Designing a Minibinder for a DUF2058 Family Protein

The edge of a β-strand poses a double chemical problem: a partner must match its backbone hydrogen bonds while fitting around the side chains that project from it. The target here, a DUF2058 family protein from a Deltaproteobacteria bacterium, presented such an edge among aromatic and aliphatic side chains, near a glutamate-rich loop.

Target sequence: MQNLRDKLLKAGLVDRKKKKKIEHQQRLARQGRKPDDAEAERQRQERYLRQLEEKKRRDRARQQAEQARRRQEAELAARQQQEQRQRQRQEAERERRRRQARRILAGNMFLPARPGPVAFHFVSRSGGIRRLMLSTGLVHDLSRGLLAICQLPARDRERIGLVRRDVARQLLELDAGLVRFFVTEDEEPLVGLPPVEAAAPPSGSPRTLFHLSARAGAGERRER

Starting binder, 64 residues: MSESERGKFAYLINRNGKEVARVIKLSEELIEKLIRFSEKIPFDELPFRSEEEFREFLRKLAER

All structures and binding effects were computed rather than measured, and may be mistaken.

Initially, K8 and A10 in the binder's first strand paired with the target backbone at A119 and H121. The binder's second strand lay against target F120, F181 and V183, while its first helix and the following loop reached target H121, V123, G127 and I129. Each step applied one or more replacements to the working design, the best found up to that point, and was judged against it.

Step 1. I31V shortened a residue in the binder's first helix that rested on target H121. The variant ranked lower and was discarded. V31 still touched H121, although the binder shifted. The contacts did not explain the decline, but the missing methyl group may have loosened the fit.

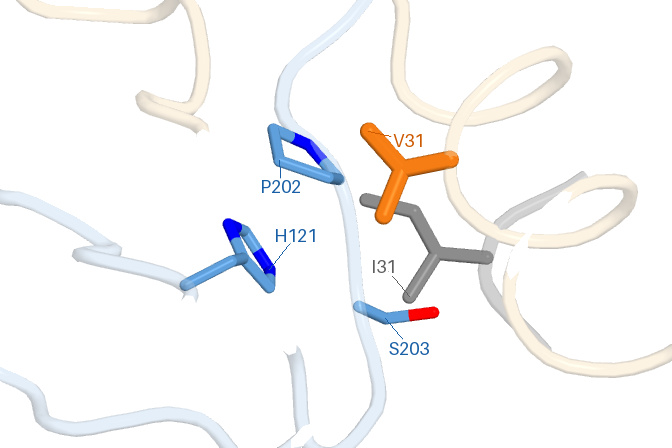
Binder I31V near target H121, P202 and S203, with the old side chain gray, the new one orange and target residues blue. These views use one predicted model apiece and draw its polar contacts as dashes; the text goes by what most predictions agree on, which may be fewer bonds.

Step 2. A10T and I31T were made together. Binder A10 had lain against target F120 and F181 and bonded to the backbone of H121, a residue that binder I31 also touched. The pair was predicted to impair binding severely and was dropped. The binder could not be placed reliably on the target. Burying threonine hydroxyl groups may have been costly, but neither replacement was tested alone.

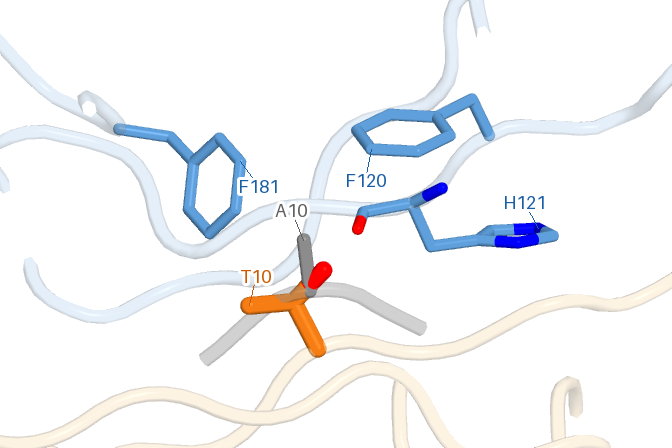
Binder A10T, overlaid on the earlier design's position, with target F120, H121 and F181.

Step 3. K8L replaced a lysine in the binder's first strand that contacted target V118 and F120 and paired with the backbone of A119 and H121. The variant ranked higher and became the working design. L8 preserved these interactions; as the binder resettled, its A10 reached target F122 and its F9 left target V123. Leucine probably suited the nonpolar surroundings better than lysine, whose charge is costly to withdraw from water.

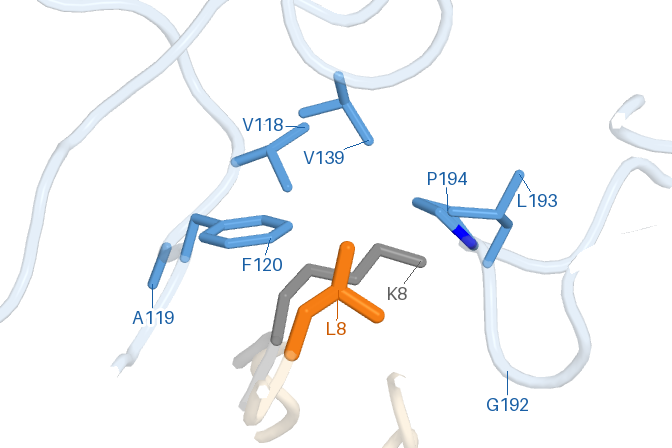
Binder K8L among target residues including V118, A119, F120 and P194.

Step 4. L8Y was combined with K25V. Binder L8 had sat against target V118 and F120, while binder K25, in the second strand, only grazed target G192, L193 and P194. Predicted binding was essentially unchanged, and neither replacement was kept. The binder moved, Y8 added target V139 to the leucine's contacts, and V25 had no lasting partner. Position 8 appeared to accept a larger, mostly nonpolar side chain.

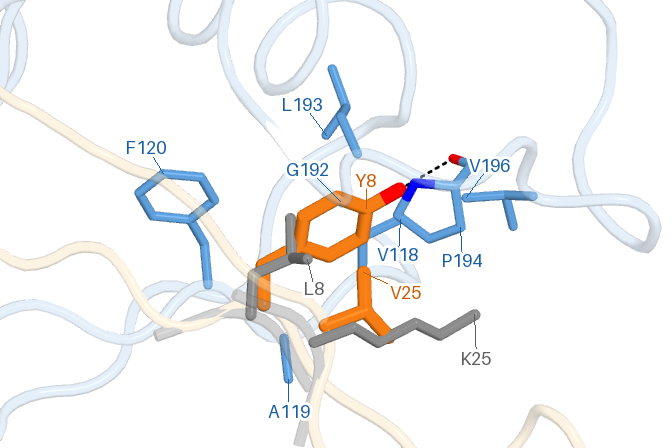
Binder L8Y and K25V with target residues including V118, F120, G192, L193 and P194.

Step 5. E3Y, F9L and L12A came next. The binder's loop residue E3 had no regular partner; in its first strand, F9 touched target H121 and I129, and L12 touched target F210. By the model, this variant was much less likely to bind, and it was set aside. In the shifted complex, L9 kept H121 but lost I129, A12 lost its contact, and Y3 brushed target P117. Reduced nonpolar packing along the strand was a plausible cause, though no single replacement could be blamed.

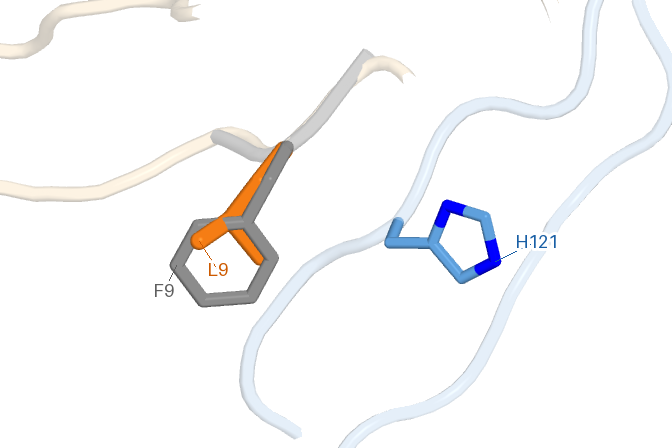
Binder F9L beside target H121, with the earlier binder overlaid on the variant's position.

Step 6. E3S and K25L altered the binder's unengaged glutamate and the lysine that skimmed target G192, L193 and P194. The variant ranked about level with the working design, which was retained. The binder shifted, and neither new residue held a contact. Together with step 4, this suggested that the lysine's light touch contributed little.

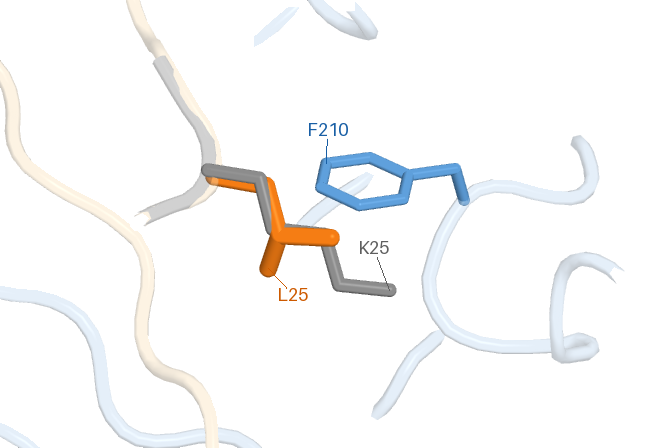
Binder K25L and target F210, with the earlier binder overlaid on the variant's position.

Step 7. G7S and D44N changed a first-strand glycine that lightly touched target A119 and H121, and a loop aspartate at the fringe of target R125 and G127. The pair was predicted to stabilize the complex, and both were carried forward. S7 remained marginal, whereas N44 lay against G127 and hydrogen-bonded to the backbone of R125. With a shift in position, binder R6 paired with the backbone of target A119, and binder F9 regained target V123. Unlike aspartate, asparagine can donate a side-chain hydrogen bond, and serine may have steadied the strand; either could have contributed.

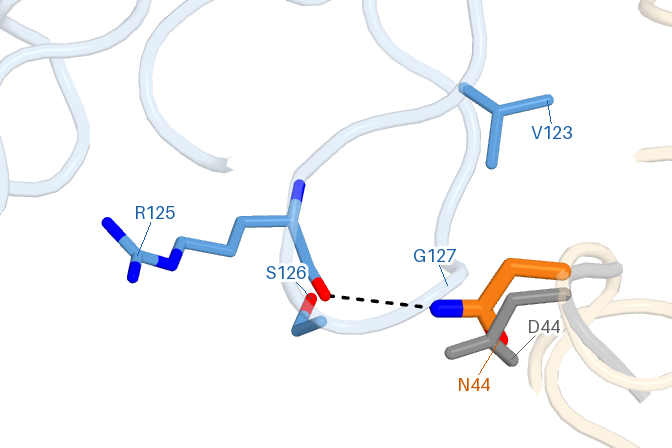
Binder D44N with target V123, R125, S126 and G127.

Step 8. F9R, A10F and E19N were introduced together. Binder F9 had contacted target H121, V123 and I129; binder A10 had fitted against target F120, F122 and F181; and binder E19 had grazed target E187. The variant ranked far lower and was rejected. In the rearranged complex, R9 lay on F181, F10 had no consistent contact, and N19 still grazed E187. Binder R6 and L8 lost their backbone bonds to target A119. A new charge beside a bulky ring may have disrupted strand pairing.

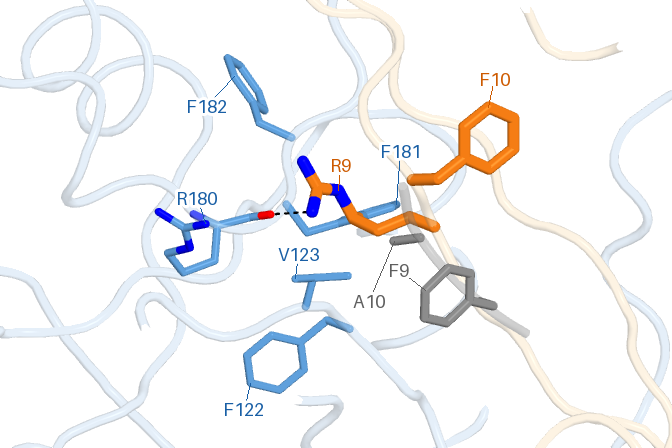
Binder F9R and A10F near target F122, V123 and F181, with the earlier binder overlaid on the variant's position.

Step 9. F9V alone replaced the binder's ring lying against target H121, V123 and I129. It was predicted to destabilize the complex greatly, so phenylalanine stayed. V9 scarcely reached H121, the binder moved, and its R6 lost the backbone bond to target A119. New contacts from binder L34 and F43 to target I129 did not compensate. Valine is nonpolar and favors strands, so the size and shape of the ring probably mattered.

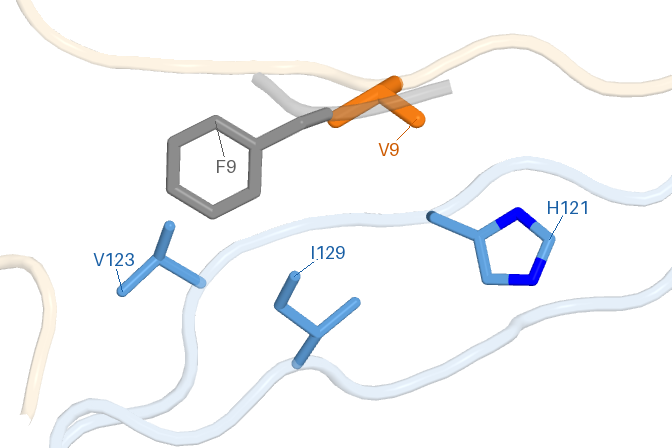
Binder F9V with target H121, V123 and I129.

Step 10. L8G, A10I and R36Y were combined. Binder L8 had covered target V118 and F120, binder A10 had met target F120, F122 and F181, and binder R36, in the first helix, had no steady partner. Binding was predicted to be strongly impaired, and the working design stood. G8 lost its contacts and Y36 made none, while I10 kept the alanine's partners in a shifted complex. Losing the leucine's packing was a likely cause, although strain from the larger isoleucine could not be excluded.

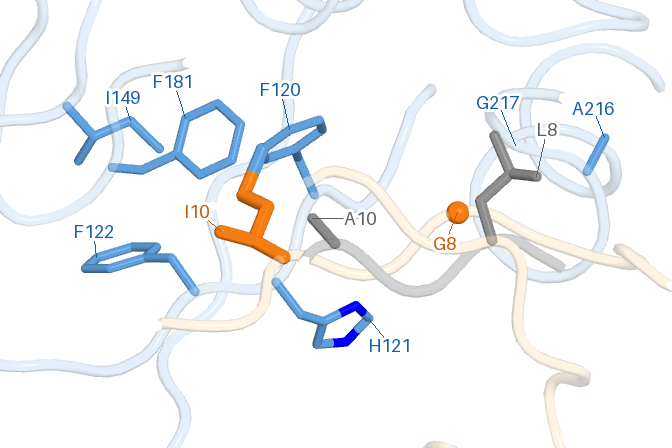
Binder A10I and L8G with target residues including F120, H121, F122 and F181.

Step 11. V23I enlarged a residue in the binder's second strand that touched target F120, F181 and L190. The ranking hardly moved, and valine was kept. I23 retained both phenylalanines and exchanged L190 for target S143. Binder A21 gained target V183, while binder A10 lost target F122. These small trades may have cancelled out.

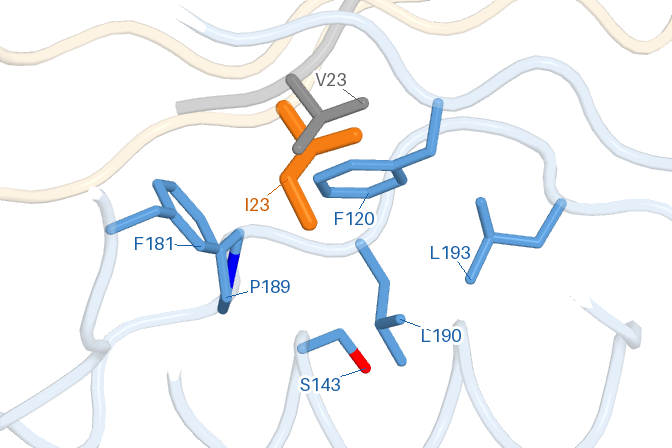
Binder V23I among target residues including F120, S143, F181 and L190.

Step 12. E32R, P42I and F43D altered the binder's first helix and the loop after it. E32 had no lasting contact, P42 skimmed target S126 and G127, and F43 leaned on target V123 while bonding to the backbone of G127. The model judged the variant far less likely to bind, and it was dropped. D43 lost the phenylalanine's interactions, I42 only brushed S126, and R32 stayed unengaged. Exchanging a ring for a carboxylate may have released the loop, as may removing the rigid proline.

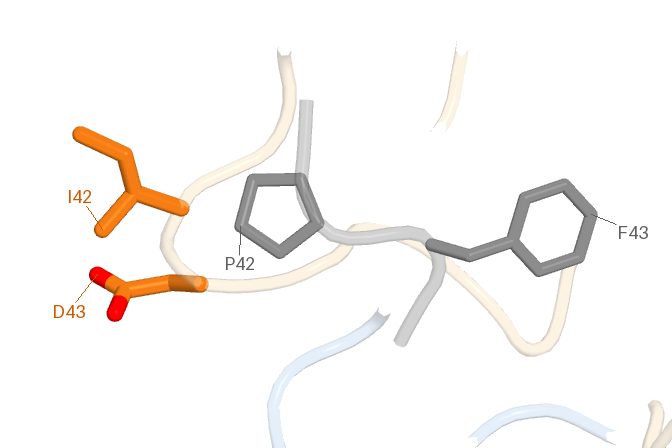
Binder F43D and P42I, with the earlier binder overlaid on the variant's position.

Step 13. F9K, I31V and E39R were applied together. Binder F9 had spanned target H121, V123 and I129, binder I31 had also met H121, and binder E39 had no regular partner. The variant ranked far below the working design and was not adopted. No dependable arrangement of the complex emerged. Steps 1 and 9 suggested that both the shorter helix side chain and the missing ring contributed.

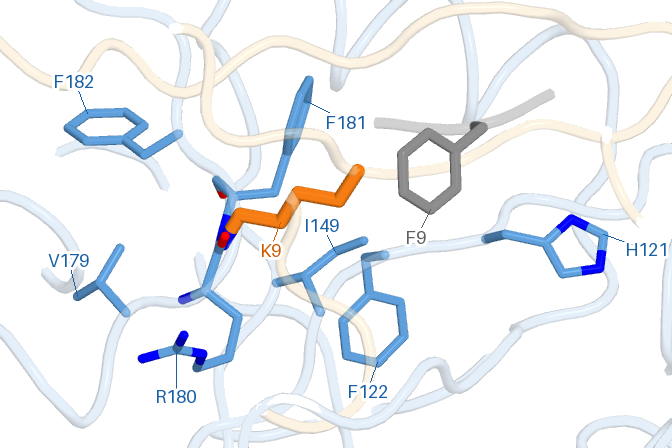
Binder F9K, overlaid on the earlier design's position, with target residues including H121, F122 and F181.

Step 14. R6N replaced a binder loop arginine that rested on target P117 and paired with the backbone of A119. Predicted binding stayed about the same, and arginine remained. N6 kept the backbone bond and touched target V118 instead, while binder N44 lost its bond to target R125. Position 6 seemed to act mainly through its backbone.

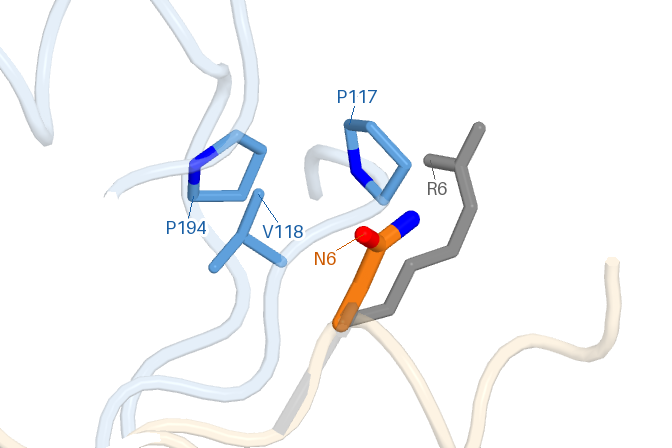
Binder R6N with target P117, V118 and P194.

Step 15. V20I, A21P and E39R were made together. In the binder's second strand, V20 had touched target E187, and A21 had contacted target F181 while its backbone bonded to E187; binder E39 had no steady contact. The combination was predicted to improve binding, and all three entered the working design. P21 lay against target F181 and V183 without the bond to E187, while I20 and R39 had no lasting partners. Binder R22 gained a hydrogen bond to the backbone of target P189, and binder V23 lost target L190. The proline ring may have fitted this nonpolar patch and restrained the backbone, but its effect was not isolated.

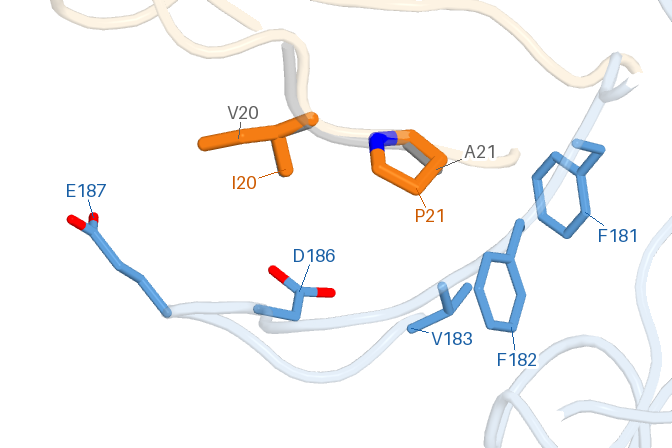
Binder A21P and V20I with target residues including F181, V183 and E187.

The best design overall came from step 15 and carried G7S, K8L, V20I, A21P, E39R and D44N. It ranked far higher than the starting binder, and its interface was predicted with confidence.

Final sequence: MSESERSLFAYLINRNGKEIPRVIKLSEELIEKLIRFSRKIPFNELPFRSEEEFREFLRKLAER

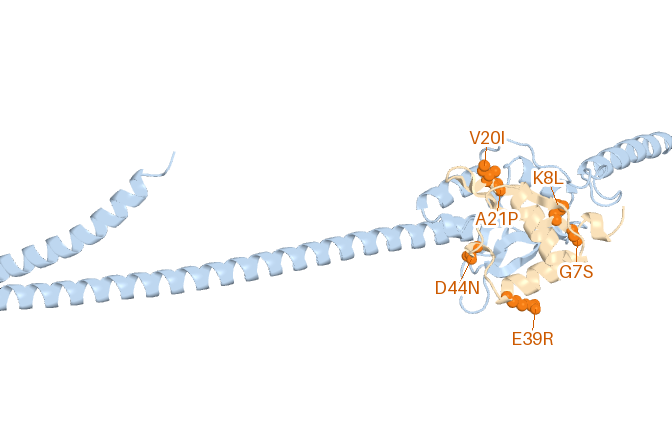
The final complex, with the target pale blue, the binder pale orange and side chains that differ from the start as orange spheres.

The predictions favored a binder whose positions 6, 8 and 10 paired with the target backbone at A119 and H121, supported by nonpolar packing. Position 8 suited leucine against target V118 and F120, with tyrosine apparently tolerated. Position 9 gave the clearest preference, for phenylalanine against target H121, V123 and I129. Alanine was the safest choice at position 10, although larger residues were tried only alongside other replacements.

Around this strand, the favored binder placed isoleucine at position 31 against target H121, phenylalanine at 43 against target V123, and asparagine at 44 beside the backbone of target R125. Proline at 21 and valine or isoleucine at 23 covered the patch around target F181. Binder R6, R15, K18 and R22 formed modelled salt bridges with target E197, E187, E185 and E188, respectively, though their individual worth was not established. The predictions argued against removing the ring at position 9 or shortening position 31 and, less directly, against glycine at 8 or a charge at 9 or 43.